The target is Cullin-associated NEDD8-dissociated protein 1: MASVSYQIANLLEKMTSTDKDFRFMATNDLMSELQKDNIKLDDDSERKVVKMLLKLLEDKNGEVQNLAVKWYTYI

The starting antibody Fv, with heavy (HC) and light (LC) chains each numbered sequentially: VH: EVQLVESGGGLVQPGGSLRLSCAASGFTVRDYPIHWVRQAPGKGLEWVGLIRAVIGNIIYDPKFQDRATISADNSKNTAYLQMNSLRAEDTAVYYCARISLFGLAYWGQGTLVTVSS VL: DIQMTQSPSSLSASVGDRVTITCRASRDISKYLNWYQQKPGKAPKVLIYYASKLQEGVPSRFSGSGSGTDYTLTISSLQPEDFATYYCLQIYSAPPTFGQGTKVEIK

Modelled complex:
Amino acid sequence: MASVSYQIANLLEKMTSTDKDFRFMATNDLMSELQKDNIKLDDDSERKVVKMLLKLLEDKNGEVQNLAVKWYTYI
Amino acid sequence: EVQLVESGGGLVQPGGSLRLSCAASGFTVRDYPIHWVRQAPGKGLEWVGLIRAVIGNIIYDPKFQDRATISADNSKNTAYLQMNSLRAEDTAVYYCARISLFGLAYWGQGTLVTVSS
Amino acid sequence: DIQMTQSPSSLSASVGDRVTITCRASRDISKYLNWYQQKPGKAPKVLIYYASKLQEGVPSRFSGSGSGTDYTLTISSLQPEDFATYYCLQIYSAPPTFGQGTKVEIK
Repeated sequence: MASVSYQIANLLEKMTSTDKDFRFMATNDLMSELQKDNIKLDDDSERKVVKMLLKLLEDKNGEVQNLAVKWYTYI
Repeated sequence: EVQLVESGGGLVQPGGSLRLSCAASGFTVRDYPIHWVRQAPGKGLEWVGLIRAVIGNIIYDPKFQDRATISADNSKNTAYLQMNSLRAEDTAVYYCARISLFGLAYWGQGTLVTVSS
Repeated sequence: DIQMTQSPSSLSASVGDRVTITCRASRDISKYLNWYQQKPGKAPKVLIYYASKLQEGVPSRFSGSGSGTDYTLTISSLQPEDFATYYCLQIYSAPPTFGQGTKVEIK
């Protein structure tokens, strides 16, 4: 039930929130989740993560935008 | 499916220039970092540089910075590596790659550049 | 630049042997390290990403471990198809840097 894909999907959904603080927190939580040793990202999940980070590079909030740039440069 | 195909290699004289192409399919070059890596005959892998087209970020290994130019043409879904002032030690197979922390890395087949009188 | 020191530079081993290859970074790279296999005349192929995560389709006899500055690739039981040169790559900070490679030969 709490599969990696499900957890990633939940965080990706929160990254689309209308609330900038939720977008910021969800982005950090996703990156923290992806750094765990037992997490394996399949092709589909990686594509979704990249697509969401690309969307946040154009975020209206500067802090969310800067965070997205930071994480995009580590991928 | 993701593919990268390098082209533009060949024989060039010392002091000359070459532009290598990295044609991508199955993904958009703008969206992913594209790396250039080379390998001299019998030697190890050497990173040359990368482009993150979406944010205009281009990074070179310092040893190439004054004579390499990396670019992308999003309409052709292609990245480029221009090398100038070529020397014999630049003889190598040049690869482009989509390298990702989060999983799959995709490499082209490589294109051979030979710098010889 | 972060220097990656890979050892050994080469080794000879028999089918069935346990093979261990190490990479040491000149400073902490926080597991931002990939392992590649390259056979003669072919492009490199990723085996392990983020220090320990096995790439899809890679046999389970390959494993990676490590943290900080010290990282290890292990082949638990060497097979004939594992003859290749192995490279680590740090992607923690620019410029990304490869280890010098480890050539694995049959005894």

All structures and binding changes here are predictions, not measurements.

The mutant with HC Leu104Arg is predicted to outbind the starting design. In CDR-H3, leucine only grazes target Asp43 and Glu46, whereas arginine lies against Asp43 and forms a salt bridge with it. A long, positive side chain probably suits this acidic patch better than a hydrocarbon does. This becomes the current lead.

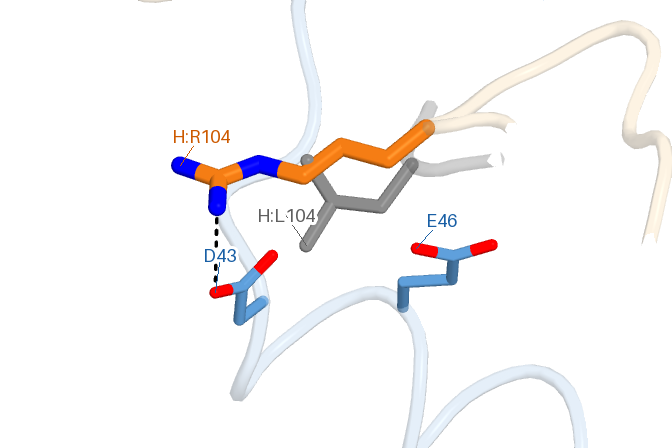
HC Leu104Arg, with the old side chain gray, the new one orange, and target Asp43 and Glu46 blue. Throughout, dashed lines are the polar contacts of just the one model drawn; a bond that most other predictions lack is treated as absent in the text.

For HC Asp31Leu, Val54Gln and Ser100Asn together, the computed effect on binding is unfavorable. HC Asn100 gains a hydrogen bond to target Glu46, but HC position 31 loses target Leu54, position 54 loses target Leu57 and Tyr72, and HC Ile55 also leaves Leu57. The lost hydrophobic packing seems to outweigh the new bond.

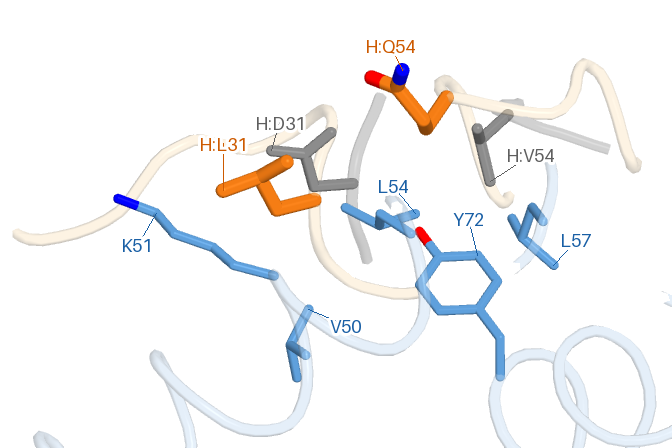
HC Val54Gln and Asp31Leu near target Leu54, Leu57 and Tyr72.

In this model, HC Arg52Met and Ala105Asp with LC Tyr92Leu appear to make binding far better. In CDR-H2, Met52 stays against target Tyr72 but gives up arginine's hydrogen bond to target Thr73. LC Leu92 gains a backbone hydrogen bond to target Tyr74, while HC Tyr32 picks up target Glu46 and HC Pro33 meets Tyr72. HC position 105 has no stable contact either way. The credit cannot be divided, and all three edits join the current lead.

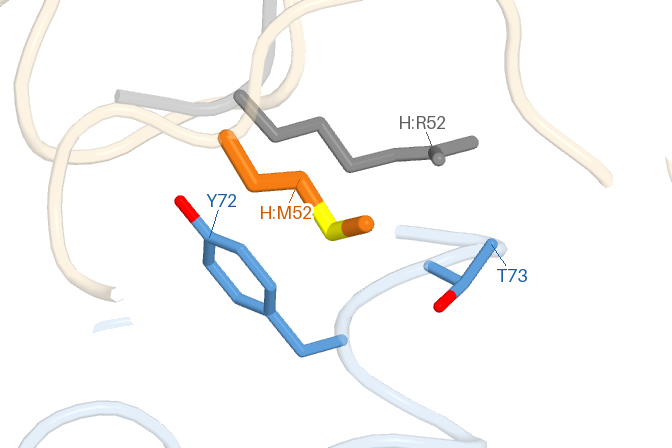
HC Arg52Met beside target Tyr72 and Thr73.

The mutant with HC Arg104Glu and LC Tyr32Ala is expected to fall far short of the current lead. No reliable bound structure emerges. In the lead, HC Arg104 bridges both target Asp43 and Glu46, so glutamate would plausibly be repelled. Alanine also removes the LC ring that rests on target Tyr74.

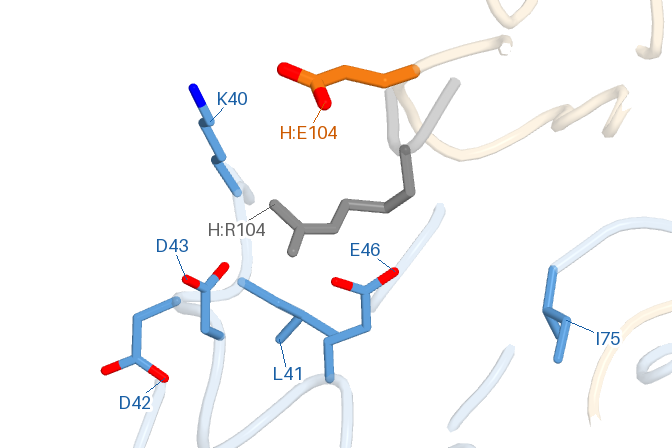
HC Arg104Glu with target Leu41, Asp43 and Glu46.

HC Met52Ile alone has an unfavorable predicted effect. Both side chains touch target Tyr72, but nearby HC Val54 loses that ring, and a new contact between LC Pro96 and target Tyr74 does not compensate. Isoleucine branches close to the backbone and may fit here less easily than flexible methionine.

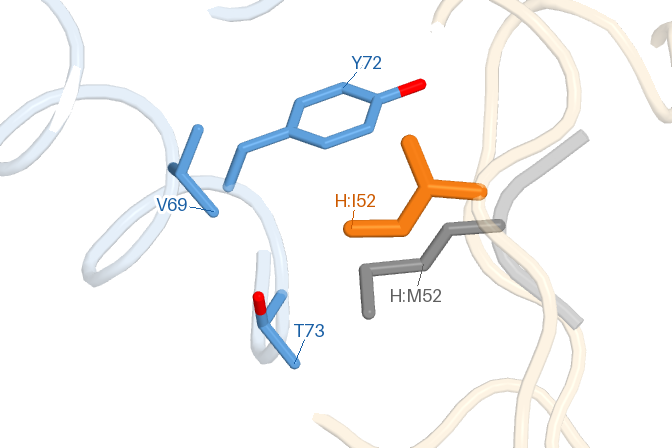
HC Met52Ile near target Val69, Tyr72 and Thr73.

As modelled, HC Asn57Lys with LC Ile91Tyr and Pro95Glu leaves the antibody much worse at binding. HC Lys57 reaches target Val69, and LC Tyr91 settles against target Tyr74, which LC Glu95 only brushes. However, target Glu46 loses its hydrogen bond from HC Tyr32 and its salt bridge with HC Arg98. Those polar links may be worth more than the added packing.

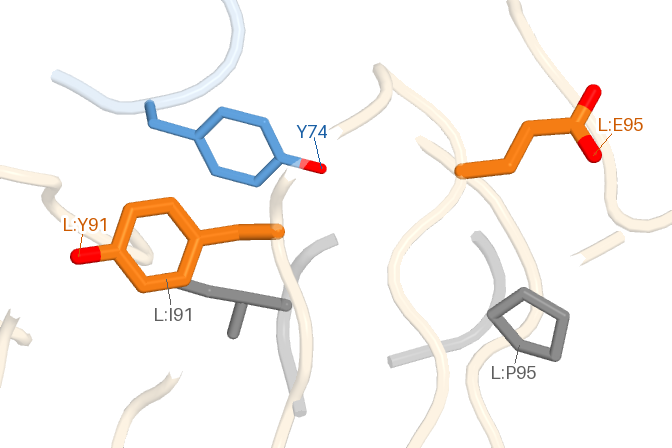
LC Ile91Tyr and Pro95Glu around target Tyr74.

The mutant carrying HC Tyr32Phe and Arg104Leu plus LC Ile91Phe is predicted to underperform the current lead by a wide margin. Its placement on the target is uncertain. Both HC edits remove groups able to bond with target Glu46, a hydroxyl and a guanidinium, which could explain the drop. The LC edit adds bulk near target Tyr74.

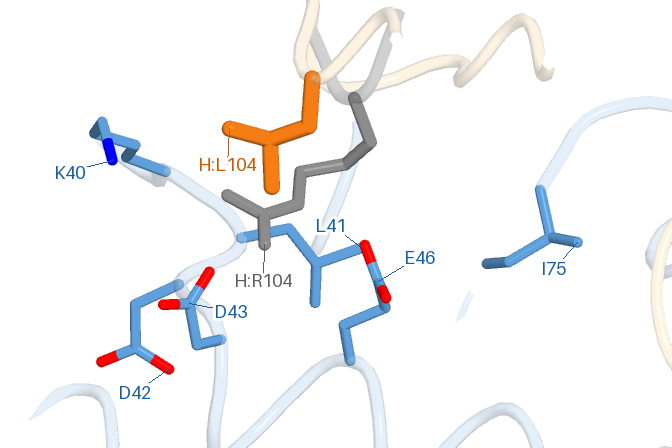
HC Arg104Leu laid onto the current lead's pose, near target Asp43 and Glu46.

The computed effect of HC Arg98Gly is strongly unfavorable. This arginine at the base of CDR-H3 forms a salt bridge with target Glu46, and without it no dependable complex is found. As a lone edit, it shows that the position matters, although glycine could loosen the loop as well as remove the charge.

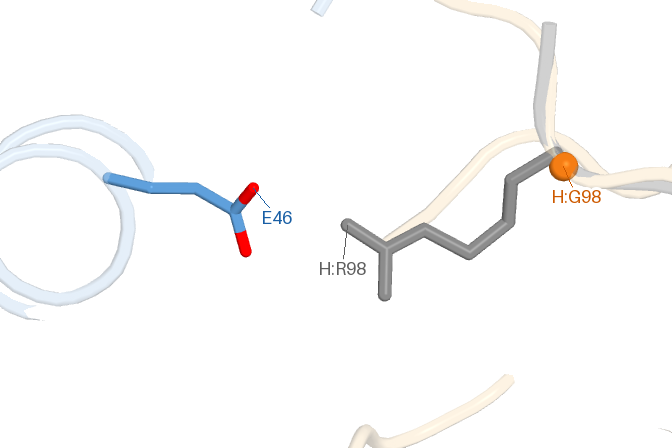
HC Arg98Gly laid onto the current lead's pose, beside target Glu46.

In the model, HC Arg104Leu with LC Ile91Leu appears to weaken binding greatly. The binding geometry is unresolved, but leucine cannot reproduce arginine's salt bridges or its hydrogen bond to the target Leu41 backbone. That is the likelier cause, since the LC edit is conservative and alters a residue that hardly meets the target.

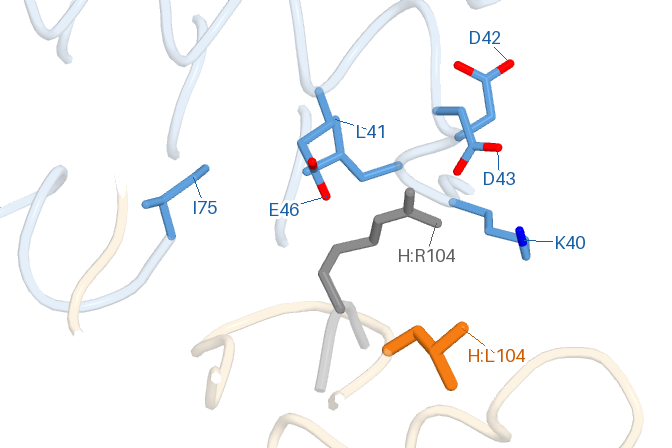
HC Arg104Leu overlaid on the current lead's pose, with target Leu41, Asp43 and Glu46.

With HC Tyr32Met and Arg104Gln, the mutant is expected to trail far behind the current lead. It cannot be placed with confidence. Methionine lacks the phenol group with which HC Tyr32 meets target Glu46 and Val50. Glutamine can donate hydrogen bonds but offers the acidic patch no charge, so either edit could contribute.

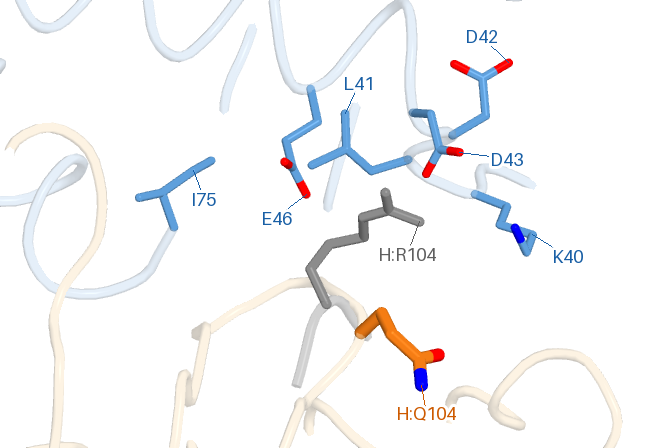
HC Arg104Gln laid onto the current lead's pose, facing target Asp43 and Glu46.

Pairing HC Phe102Leu with Arg104Asn has a very unfavorable predicted effect. There is no trustworthy new structure to inspect. In the lead, HC Phe102 nestles among target Leu34, Leu41, Trp71, Tyr74 and Ile75. Leucine would probably fill that hydrophobic space less fully, while asparagine has neither arginine's reach nor its charge.

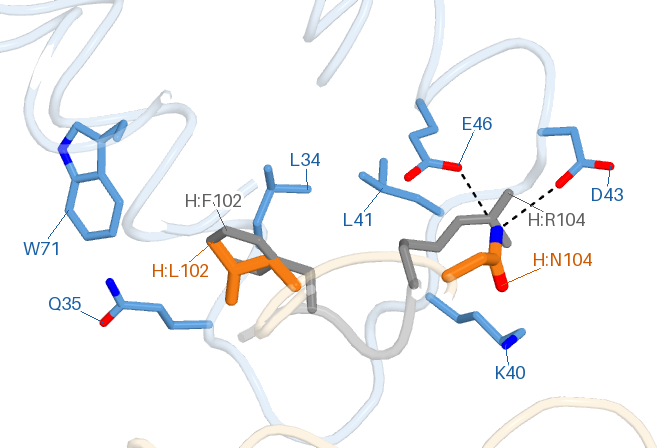
HC Phe102Leu and Arg104Asn among target Leu34, Leu41, Asp43, Glu46 and Trp71.

Modelled together, HC Met52Asn, Ser100Tyr and Leu101Phe leave binding far worse. The mutant has no convincing docked arrangement. In the lead, HC Ser100 and Leu101 hydrogen bond to the backbones of target Ile75 and Tyr74, respectively, a close approach that aromatic rings might crowd. Asparagine also puts a polar group where methionine lies against target Tyr72.

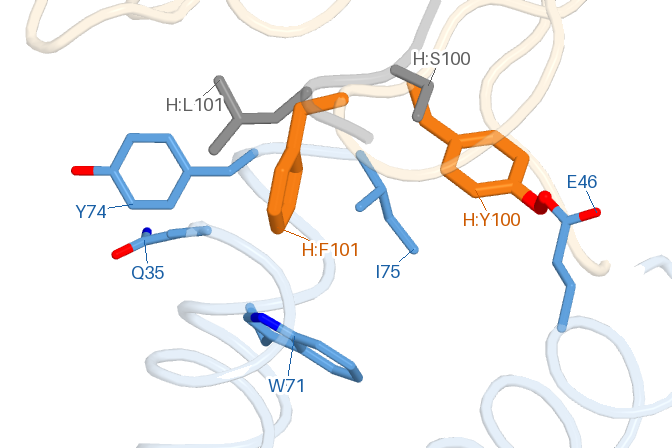
HC Leu101Phe and Ser100Tyr near target Trp71, Tyr74 and Ile75.

The mutant with HC Val54Ile and Ser100Glu plus LC Tyr49Phe is predicted to bind much less well than the current lead. It sits differently on the target. HC Glu100 pairs with target Lys14 but lies near the like-charged Glu13, LC framework residue Phe49 meets target Phe22, and HC position 54 loses target Leu54 and Tyr72. These contacts do not reveal which edit drives the move.

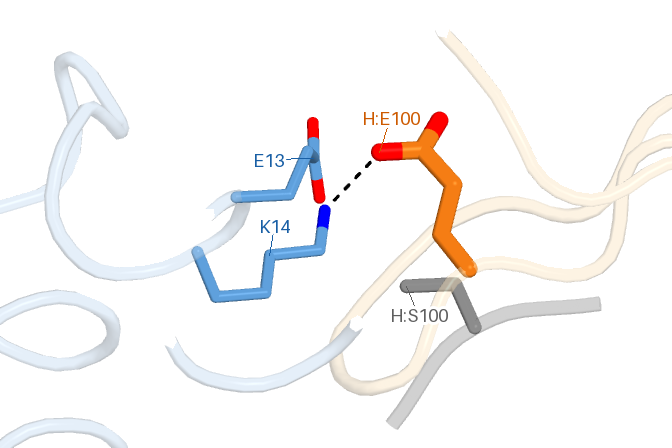
HC Ser100Glu near target Glu13 and Lys14, with the old binder laid onto the new pose.

For LC Tyr32His and Tyr50Thr, the computed effect is favorable. In CDR-L1, His32 gives up target Tyr74 and only skims target Gln35 and Trp71, while Thr50 in CDR-L2 keeps the Gln35 contact. The gains come elsewhere: HC Leu101 reaches target Gln35, HC Phe102 reaches target Met31, and LC Ser52 hydrogen bonds to target Asp37. Smaller side chains may let neighboring residues settle closer. Both edits enter the current lead.

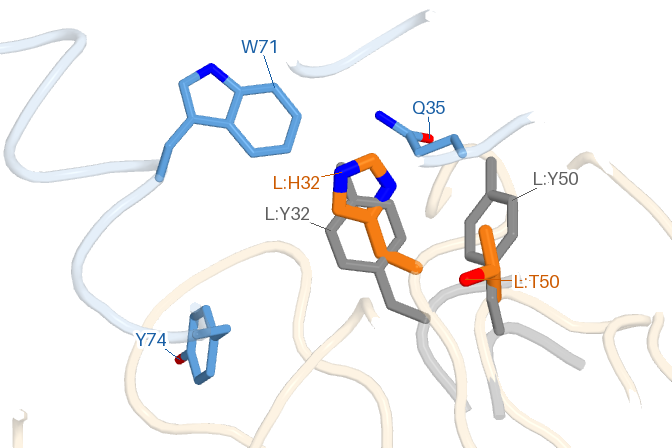
LC Tyr32His and Tyr50Thr with target Gln35, Trp71 and Tyr74.

In this model, HC Ser100Asp and Arg104Lys with LC Ala94Gly appear to make a far poorer binder. No well-defined complex results. Lysine keeps the charge but may not span target Leu41, Asp43 and Glu46 as arginine does. Aspartate adds negative charge near that acidic patch, and glycine may loosen CDR-L3, so lysine cannot be blamed alone.

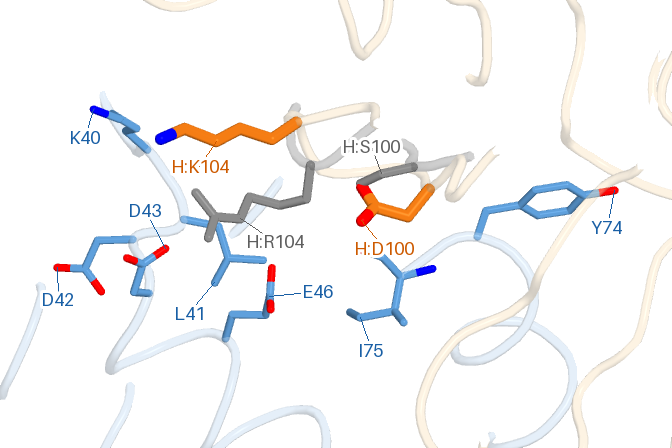
HC Arg104Lys and Ser100Asp laid onto the current lead's pose, near target Asp43, Glu46 and Ile75.

The mutant with HC Met52Leu and LC His32Tyr and Thr50Tyr is expected to lag well behind the current lead, a large loss. HC Met52 now touches target Val69, Tyr72 and Thr73, whereas leucine retains only Tyr72. Restored LC Tyr32 engages target Gln35 and Trp71, but HC Leu101 and Phe102 respectively lose those partners, and HC Arg104 stops packing against target Leu41. The tyrosines may be competing with CDR-H3 for space.

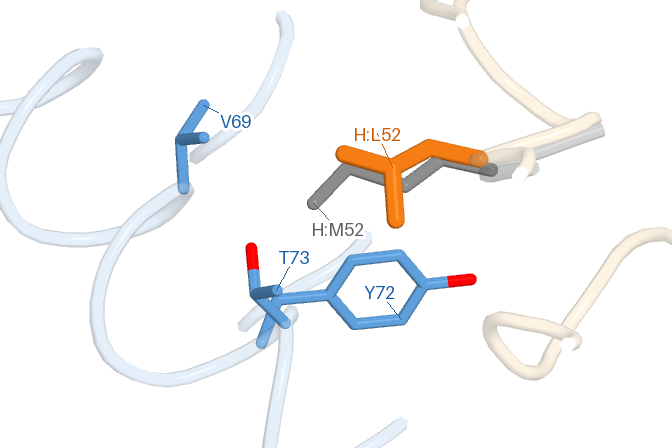
HC Met52Leu beside target Val69, Tyr72 and Thr73.

The predicted effect of HC Met52Ile with LC Ile91Tyr and Ser93Asp is strongly unfavorable. HC Ile52 misses target Val69, and both LC positions lose touch with target Tyr74. HC Tyr32 also drops its hydrogen bonds to target Glu46 and Tyr72. New contacts, including a bond from HC Ser100 to Glu46, apparently cannot make up for this.

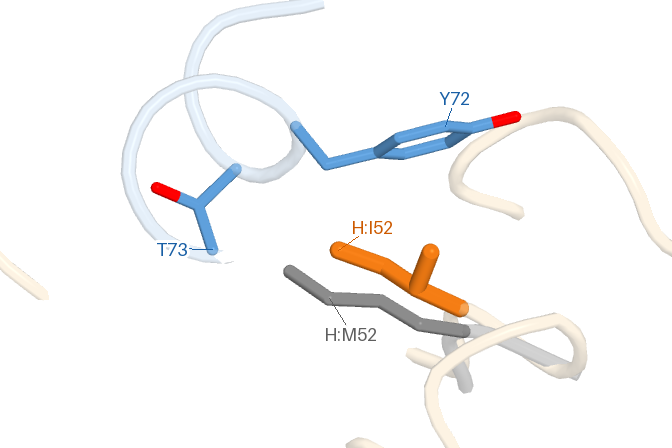
HC Met52Ile near target Tyr72 and Thr73, with the old binder laid onto the new pose.

The best design overall carries HC Arg52Met, Leu104Arg and Ala105Asp with LC Tyr32His, Tyr50Thr and Tyr92Leu. It has a confidently modelled interface and is predicted to bind far better than the start: VH: EVQLVESGGGLVQPGGSLRLSCAASGFTVRDYPIHWVRQAPGKGLEWVGLIMAVIGNIIYDPKFQDRATISADNSKNTAYLQMNSLRAEDTAVYYCARISLFGRDYWGQGTLVTVSS VL: DIQMTQSPSSLSASVGDRVTITCRASRDISKHLNWYQQKPGKAPKVLIYTASKLQEGVPSRFSGSGSGTDYTLTISSLQPEDFATYYCLQILSAPPTFGQGTKVEIK

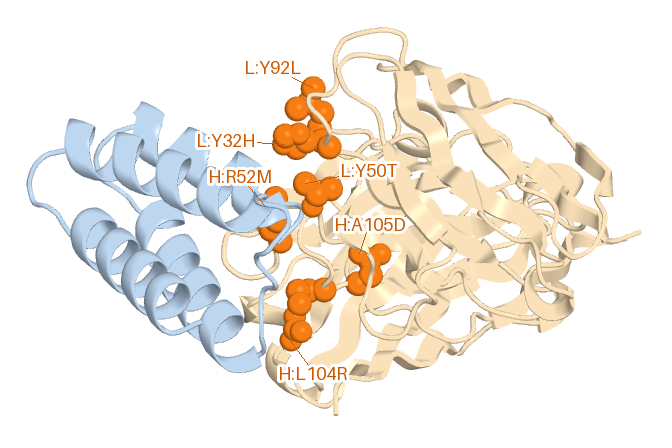
The final complex, with the target pale blue, the binder pale orange and side chains that differ from the start as orange spheres.

The predictions favor arginines at HC 98 and 104 facing the target's Asp43 and Glu46 patch, supported by a hydrogen bond from HC Tyr32. They also favor flexible methionine over isoleucine at HC 52, against target Val69, Tyr72 and Thr73. The arginines and methionine have the clearest evidence, because single edits test them.

Combined edits suggest keeping aromatic HC Phe102 among target Leu34, Leu41 and Trp71, hydrophobic HC Val54 and Ile55 against target Leu54 and Leu57, and small HC Ser100 with Leu101 along the target's terminal backbone. On the LC, the models prefer the smaller His32 and Thr50 pair near target Gln35 and Ile91 beside target Tyr74, while Lys53 holds the backbone of target Leu34, Lys36 and Ile39. They argue against removing the partners of target Glu46, putting acidic residues at HC 100 or 104, and adding aromatic bulk at HC 100, HC 101 or LC 91.